# Designing a nanobody against glucose 1-dehydrogenase

The target is glucose 1-dehydrogenase from Pseudomonadota: MEYGVALVTGAGSGIGQGVALRLARLGARVVVTDISEAGIEETLDLIAAEGGKATGQQLDVTNAASIEAAFASAEAWDKPVDVLVNNAGIVALHSFLDFPIDDWTRVMAVNVTGALLCAQRAGRAMVKQGYGRIVNIASVSGIRAGVGRTAYGTSKAAMIGLTRQIALELAPHGVTANAVAPGAIVTPLTRDNYTEETAATLLPMIPARRMGEAADIAAAVAYLASPDAGYVNGEILVVDGGYVAGGMTQTGSLNLVDTERDR

The starting nanobody, numbered sequentially like the target: QVQLVESGGGLVQAGGSLRLSCTASGRTYSIQEVAWFRQAPGKEREFLATVSWFSGSTYYMDSVKGRFTISRDKGKNTVYLQMDSLKPEDTAVYYCTALADPDSWFPYWGQGTQVTVSS

The two are predicted to dock like this:
């Protein structure tokens, strides 16, 4: 069973681009969507360079007409979407007590309402065809709180809830909905440029002693989007190098485990 | 793949003004937030101000509130820090940062520009 037609939101950069590339390598026909046309072109070029099949469509997930146009374009290009990856998202960072309501509203509109609207549109087609895979990109910020992430963390917790609602109601129709919750992700370009202070603070919190990459997330998405994942439904797959799994580390002079990463 | 270049630093008398610029290149369409930091000799890096790329909403630390103004020009991929009523304690290397991608935990950093405020 092949992946069929896969639409990825926010596919012009970062995790979404990595997902689009991975699915194209696996033989999916990828609809690359983003609000940025430059980002779409970049992802299309990368897929084409590897011999993959893709088309681009600008998509503002907060705009119902934009959503309809993107899904209609995908259907005209090939067929109704078999896989939806809800990855489009934004962040706004601010202290809790002074968190700007306009930034809150915008983050919720993109990260939550936009995903809902895309999932409704894809879900209607999937129910009709008796098959679908919806993969929502959440975050460890939806599981553990992060400083400054009042809107972002709340939106990613809401994505977990949305995933379970979709899974429950669409399962009788051969549709699954699952989430991937990424941890700390960097690009290969920036890996060696972060400060020693950041590394000293963040890496000890990650059992794998490294940041993840878009490819690490794309692998998890590819599994959940595959035909083989048909009995996985309503699940939240955390991909974070062990970050949320731990909580008690070595204390003081007790050193039973080598926690330093060899270079 | 975002590169940041600061400019506009220099020597200024106390009470004077400077405007710093931070120009982004590369994958600038992915920028979410831009901030300014500074580091005085022998001191830790200090956060000053941030601007949301989408909304334009700003936040300032109390030490600079009312004296510094952060703004952005999306068309030029540039963020500005207007610094007024400068004090000798504002002497530092000033850095801009950009958070690109909502899933990234690391901002990109510029090389920094020196600001020196003399009495």
């Amino acid at each position: 069973m092949e992946y069929g037609v896969a639409l990825v939101t926010g596919a012009g950069s970062g995790i979404g681009q990595g997902v689009a590339l991975r699915l194209a390598r696996l033989g999916a026909r990828v609809v690359v969507t983003d609000i940025s046309e430059a980002g779409i072109e970049e992802t299309l070029d990368l897929i084409a360079a590897e011999g993959g099949k893709a088309t681009g469509q600008q998509l503002d997930v907060t705009n119902a007409a934009s959503i309809e146009a993107a899904f209609a374009s995908a259907e005209a290009w090939d067929k109704p979407v078999d896989v939806l990856v809800n990855n489009a998202g934004i962040v706004a960072l601010h202290s809790f007590l002074d968190f700007p309501i306009d930034d809150w509203t915008r983050v919720m509109a993109v990260n939550v309402t936009g995903a809902l609207l895309c999932a409704q549109r894809a879900g209607r087609a999937m129910v009709k065809q008796g098959y679908g895979r919806i993969v929502n990109i959440a975050s460890v910020s939806g599981i553990r709180a992060g400083v400054g992430r009042t809107a972002y963390g709340t939106s990613k917790a809401a994505m977990i809830g949305l995933t379970r609602q979709i899974a429950l109601e669409l399962a009788p129709h051969g549709v699954t909905a699952n989430a991937v919750a990424p941890g700390a992700i960097v690009t290969p370009l920036t890996r060696d440029n972060y400060t020693e202070e950041t590394a000293a603070t963040l890496l000890p919190m990650i059992p794998a002693r490294r940041m993840g990459e878009a490819a690490d997330i794309a692998a998890a998405v590819a599994y959940l989007a595959s035909p083989d994942a048909g009995y996985v439904n309503g699940e939240i797959l955390v991909v974070d190098g062990g970050y949320v799994a731990g909580g008690m580390t070595q204390t003081g002079s007790l050193n039973l485990v080598d926690t330093e990463r060899d270079r | 793949q975002v590169q940041l270049v600061e400019s506009g630093g220099g020597l200024v008398q106390a009470g004077g003004s400077l405007r710093l610029s931070c120009t982004a290149s590369g994958r600038t369409y992915s920028i979410q937030e831009v901030a300014w930091f500074r580091q005085a000799p022998g001191k830790e890096r200090e956060f000053l101000a941030t601007v949301s790329w989408f909304s334009g909403s700003t936040y300032y630390m109390d030490s600079v509130k009312g004296r510094f103004t952060i703004s952005r020009d999306k068309g030029k991929n540039t963020v500005y820090l207007q610094m007024d009523s400068l004090k000798p304690e504002d002497t530092a290397v000033y850095y801009c940062t950009a958070l690109a991608d909502p899933d990234s935990w690391f901002p990109y950093w510029g090389q920094g520009t020196q600001v020196t405020v003399s009495s």

Every structure and outcome here is a computer prediction, and none has been measured in a binding experiment.

## The three binding loops

What happens when the binder changes phenylalanine 54 to proline and proline 102 to leucine? Phe54, in CDR2, rests against target Arg106. Pro102, in CDR3, nestles among target Gly89, Ile90, Val91 and Tyr152, with a backbone hydrogen bond to the tyrosine. The design is expected to be a weaker binder than its parent, the best design so far. Its placement is uncertain, and neither substitution can be blamed alone.

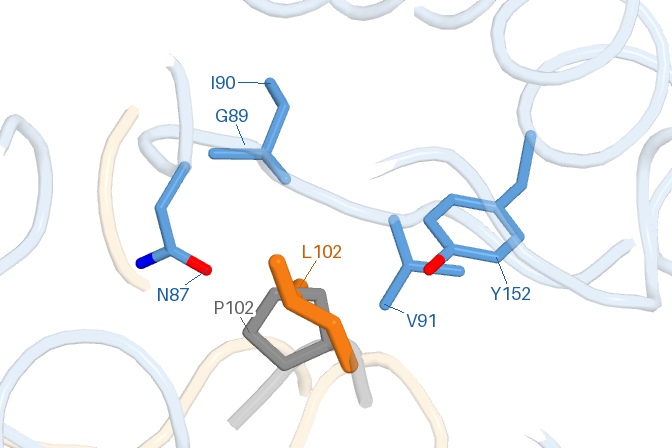
Proline 102 (gray) to leucine (orange), with target Asn87, Gly89, Ile90, Val91 and Tyr152 in blue. In every panel, a dashed line is a polar contact in that particular model; the text counts only contacts that most of the models share.

What about arginine 27 to tyrosine with aspartate 101 to asparagine? Arg27, in CDR1, forms a salt bridge with target Glu42, while Asp101, in CDR3, grazes target Gly14. The pair is predicted to diminish binding. No reliable arrangement emerges, but removing either charge could be responsible.

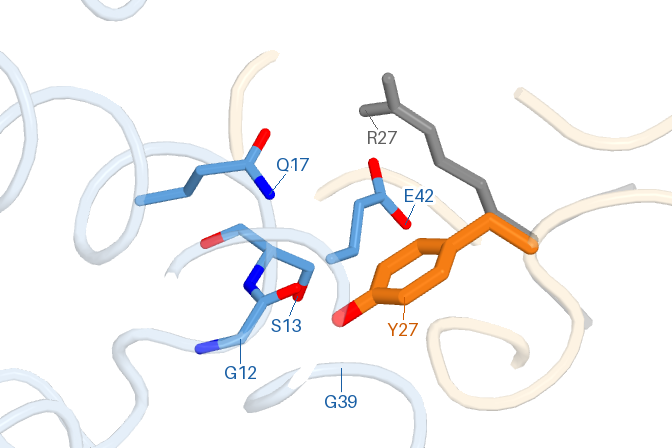
Arginine 27 to tyrosine, overlaid on the parent's pose, near target Gln17 and Glu42.

How does aspartate 101 to threonine fare alone, given that faint contact with target Gly14? It is also predicted to diminish binding. The contacts do not explain why, though aspartate may help shape the loop.

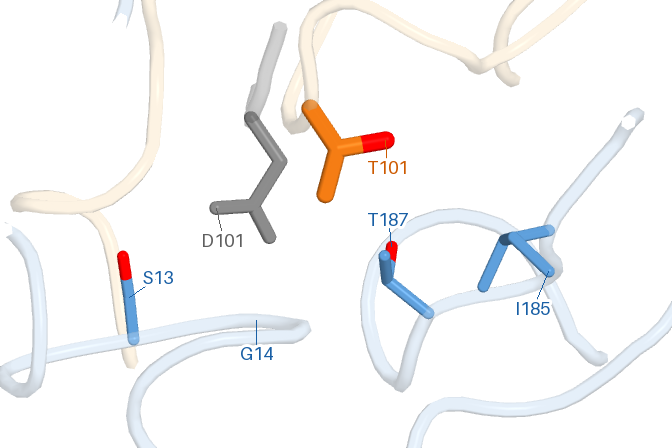
Aspartate 101 to threonine, near target Ser13, Gly14 and Thr187.

What follows from phenylalanine 54 to serine and phenylalanine 106 to leucine? Phe54 meets target Arg106, and Phe106, in CDR3, lies against target Tyr194, Thr198 and Met211. Predicted binding is essentially unchanged, so the parent stays. Ser54 only skims Arg106, while Leu106 keeps the ring's partners and adds target Val186, suggesting that a smaller hydrophobic group can serve there.

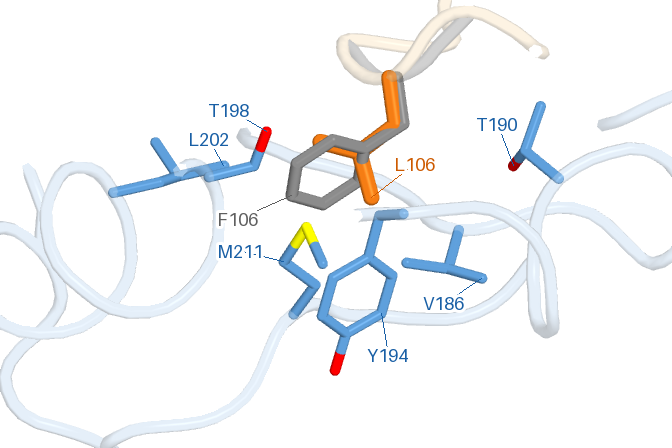
Phenylalanine 106 to leucine, among target Val186, Tyr194, Thr198 and Met211.

And if phenylalanine 54 to serine comes with proline 102 to alanine? These residues face target Arg106 and the patch around target Tyr152, respectively. This design is expected to be a weaker binder, with no settled placement. Since Ser54 appears in the previous, neutral pair, suspicion falls on losing proline's rigid ring.

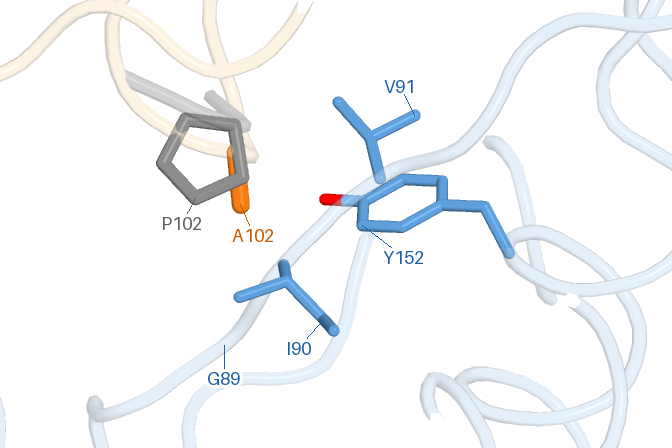
Proline 102 to alanine, beside target Ile90, Val91 and Tyr152.

What do serine 30 to threonine and tyrosine 108 to arginine do? Ser30, in CDR1, brushes target Ser13, and Tyr108, in CDR3, leans on target Thr190. Together they are predicted to diminish binding. The new contacts are unclear, but a flexible, charged side chain may be a poor replacement for the ring.

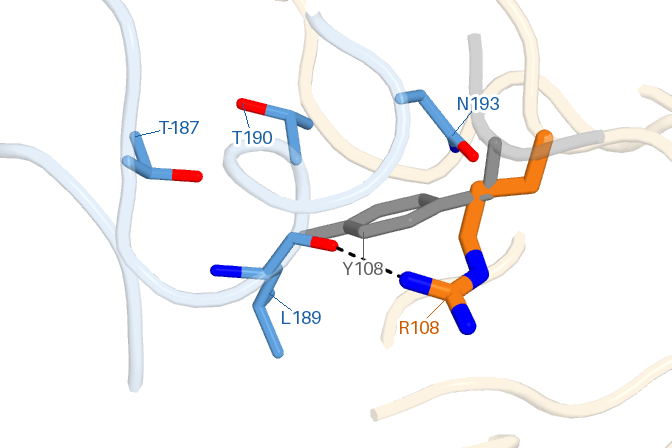
Tyrosine 108 to arginine, near target Thr187, Leu189 and Thr190.

How about arginine 27 to phenylalanine and aspartate 101 to methionine, at the salt bridge to target Glu42 and beside target Gly14? A weaker binder is expected, and its position cannot be trusted. Both substitutions replace charge with hydrophobic bulk, which may suit these surroundings poorly.

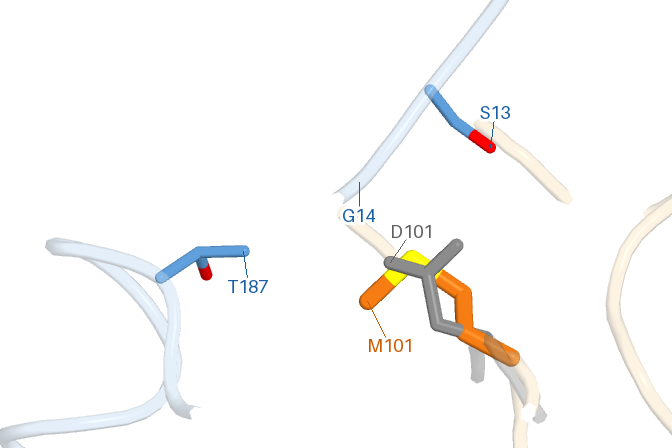
Aspartate 101 to methionine, near target Ser13, Gly14 and Thr187.

## Around target His94, Val186 and Ile90

What comes of threonine 58 to aspartate and proline 107 to aspartate? Thr58, in CDR2, just reaches target His94, and Pro107, in CDR3, has no consistent partner. The pair is predicted to boost binding and becomes the parent. The backbone of Asp58 hydrogen-bonds to His94, while Asp107 lightly meets target Val186, Thr190, Thr198 and Met211.

Nearby, binder Pro102 gains a backbone hydrogen bond to target Arg149 and Phe106 reaches target Leu93, while Trp105 leaves target Val140 and Tyr243. Removing the proline may let CDR3 resettle, although either substitution could account for the gain.

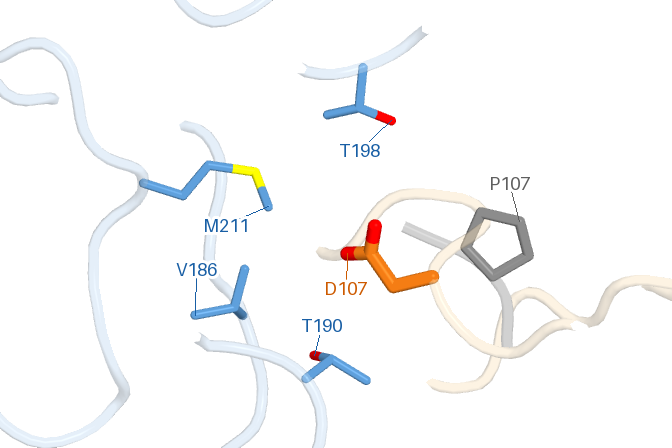
Proline 107 to aspartate, near target Val186, Thr190, Thr198 and Met211.

How does this parent take glutamine 32 to leucine and proline 102 to alanine? Gln32, in CDR1, contacts target Ile90 and Val91 and hydrogen-bonds to the latter's backbone. Pro102 engages target Ile90, Arg149 and Tyr152. The design is expected to be a much weaker binder, without a dependable placement. Leucine's side chain cannot make that hydrogen bond, and alanine probably loosens CDR3.

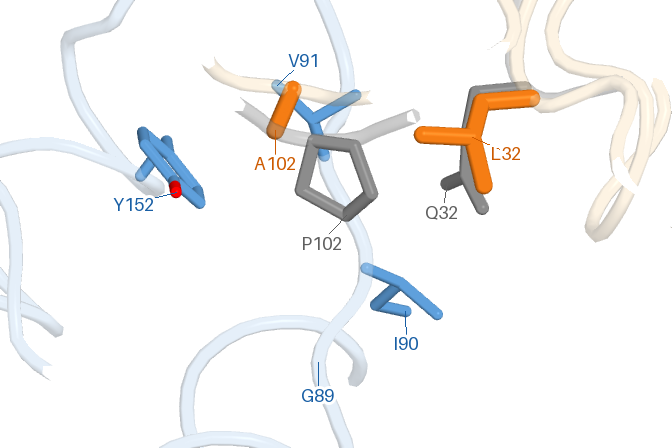
Glutamine 32 to leucine and proline 102 to alanine, beside target Ile90, Val91 and Tyr152.

## Charged patches and the CDR3 contacts

What does arginine 27 to leucine do alone, at the salt bridge with target Glu42? It is predicted to diminish binding. The geometry is uncertain, but losing the charge pair is the likely cost.

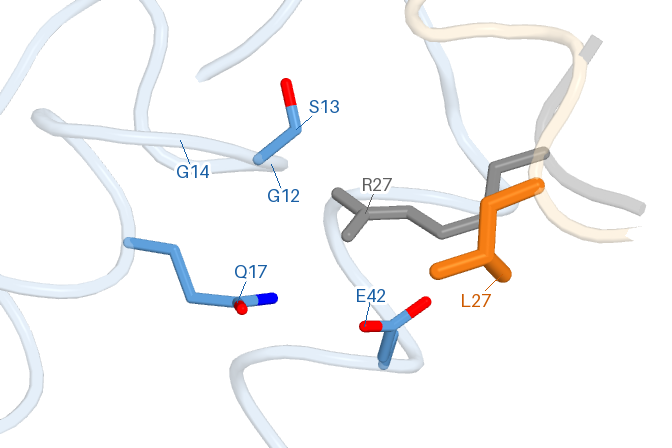
Arginine 27 to leucine, near target Gln17 and Glu42.

And phenylalanine 54 to isoleucine, now that the ring sits against target Ile90? This design is expected to be a stronger binder and is carried forward. Ile54 touches both Ile90 and target Arg106, so its branched shape may fit better between the hydrophobic residue and the arginine's carbon chain.

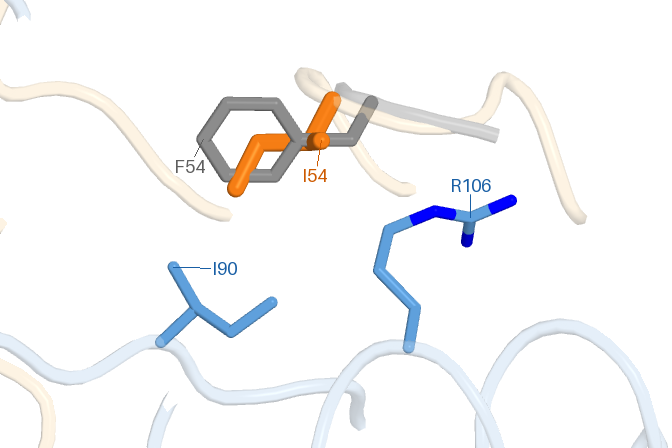
Phenylalanine 54 to isoleucine, with target Ile90 and Arg106.

What is the effect of serine 55 to glycine with leucine 99 to aspartate? Ser55, in CDR2, hydrogen-bonds to target Asp103, while Leu99, in CDR3, skims target Val91, Leu93 and Arg149. The pair is predicted to diminish binding sharply, leaving the complex poorly defined. Glycine removes the bonding hydroxyl, and aspartate may place a charge too near hydrophobic residues.

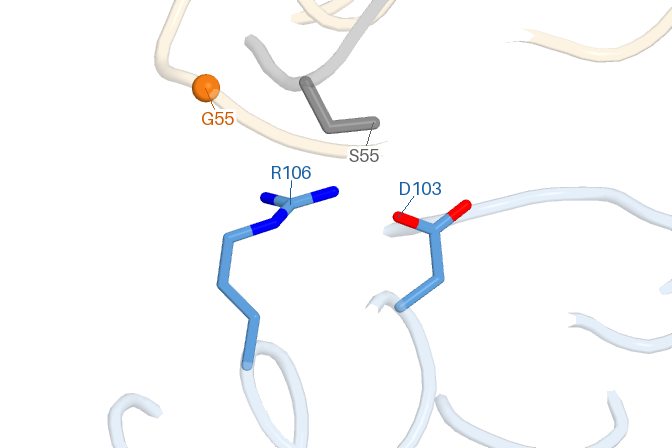
Serine 55 to glycine, near target Asp103 and Arg106.

What if CDR3 changes proline 102 to isoleucine and aspartate 107 to leucine? Pro102 meets target Ile90, Val91, Arg149 and Tyr152, and Asp107 rests on target Val186. A far weaker binder is expected. The new contacts cannot be read reliably, but the result fits a need for proline's backbone constraint, with the loss of Asp107 possibly contributing.

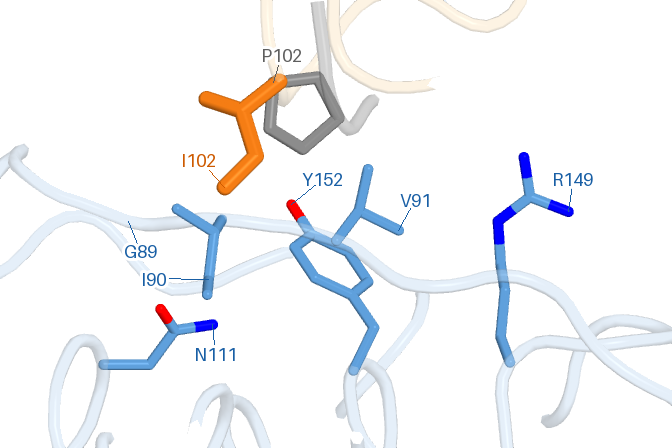
Proline 102 to isoleucine, among target Ile90, Val91, Arg149 and Tyr152.

How does arginine 27 to leucine fare with Ile54 in place? Arg27 still lies along target Glu42 and pairs with its charge. Again the substitution is predicted to diminish binding. Leu27 keeps touching Glu42 but loses the salt bridge, which suggests that contact alone is insufficient.

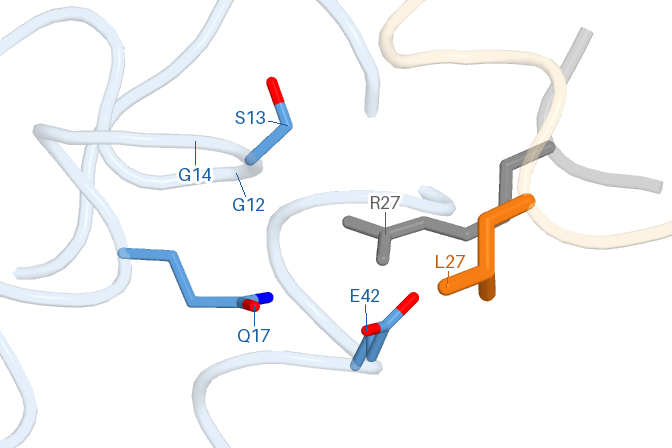
Arginine 27 to leucine, with target Ser13, Gln17 and Glu42.

What about phenylalanine 106 to leucine with aspartate 107 to alanine? The old side chains contact target Leu93 and Val186, respectively. This design is expected to be a much weaker binder, and its placement is unresolved. The earlier tolerance of Leu106 points toward the lost aspartate, but Phe106 has since changed partners and may now matter more.

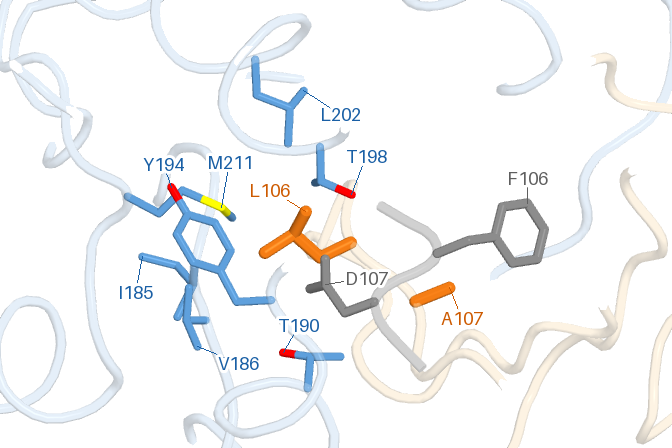
Phenylalanine 106 to leucine and aspartate 107 to alanine, near target Val186, Thr190 and Tyr194.

## Around target Leu93 and Tyr152

What happens with tyrosine 59 to tryptophan and the binder's aspartate 103 to asparagine? Tyr59, in CDR2, covers target His94 and Ser95, while binder Asp103, in CDR3, hydrogen-bonds to target Ser139 and Tyr152. The pair is predicted to boost binding greatly and becomes the parent.

Trp59 keeps the old contacts and extends to target Leu93 and Gly148. Asn103 retains the hydrogen bonds, touches target Ile15 and Pro182, and bonds backbone to backbone with target Ile185, whose backbone also bonds to binder Ser104. The larger ring probably covers more surface, and a neutral amide may be easier to bury than a charge, but their contributions cannot be separated.

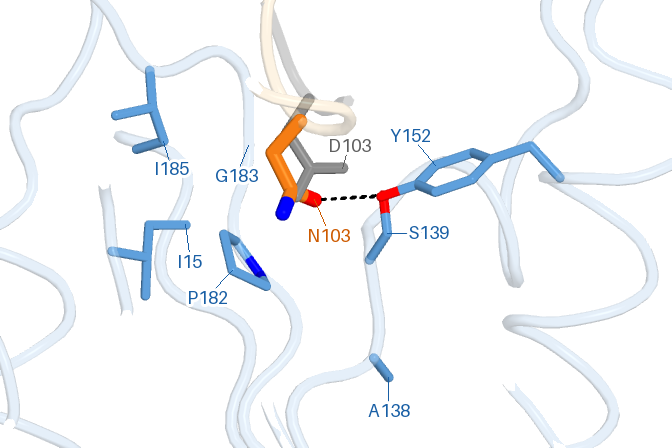
Binder aspartate 103 to asparagine, among target Ile15, Ser139, Tyr152, Pro182 and Ile185.

How do serine 30 to threonine and glutamate 33 to aspartate play out in CDR1? Ser30 grazes target Ser13, and Glu33 hydrogen-bonds to the backbone of target Leu93. The substitutions are predicted to diminish binding severely. Thr30 keeps its faint contact, while Asp33 still touches Leu93 but loses the hydrogen bond. Binder Gln32 and Asp107 also lose bonds to target Gly89 and Thr190. Aspartate, one carbon shorter, probably cannot reach, though Thr30 may share responsibility.

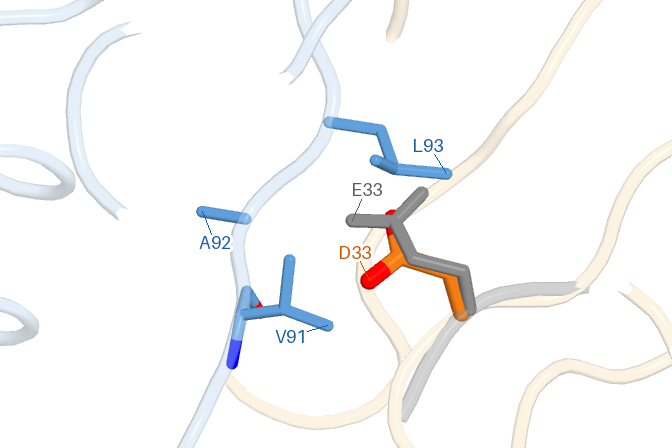
Glutamate 33 to aspartate, beside target Val91, Ala92 and Leu93.

## The whole interface

The best design carries Ile54, Asp58, Trp59, Asn103 and Asp107, and is expected to be a much stronger binder than the starting nanobody: QVQLVESGGGLVQAGGSLRLSCTASGRTYSIQEVAWFRQAPGKEREFLATVSWISGSDWYMDSVKGRFTISRDKGKNTVYLQMDSLKPEDTAVYYCTALADPNSWFDYWGQGTQVTVSS

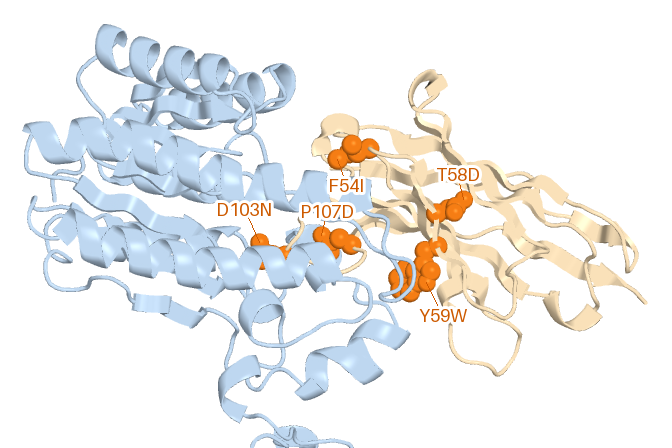
The final complex, with the target pale blue, the binder pale orange and substituted side chains as orange spheres.

The predictions favor a CDR3 with proline at 102 against target Ile90, Val91 and Tyr152, an amide at 103 bonding to target Ser139 and Tyr152, and aspartate at 107 bonding to target Thr187 and Thr190. In CDR1, they favor a positive charge at 27 for target Glu42, and long polar side chains at 32 and 33 that reach the target's backbone. In CDR2, they favor a branched hydrophobic residue at 54, a hydroxyl at 55, a backbone bond from Asp58 to target His94, and a broad aromatic ring at 59.

The preferences for Arg27, Ile54 and Asp101 rest on single substitutions, while the others are inferred from pairs. By these predictions, a binder should avoid neutralizing position 27, replacing Asp101 or Pro102, shortening Glu33, or trading hydrogen-bonding side chains for nonpolar ones.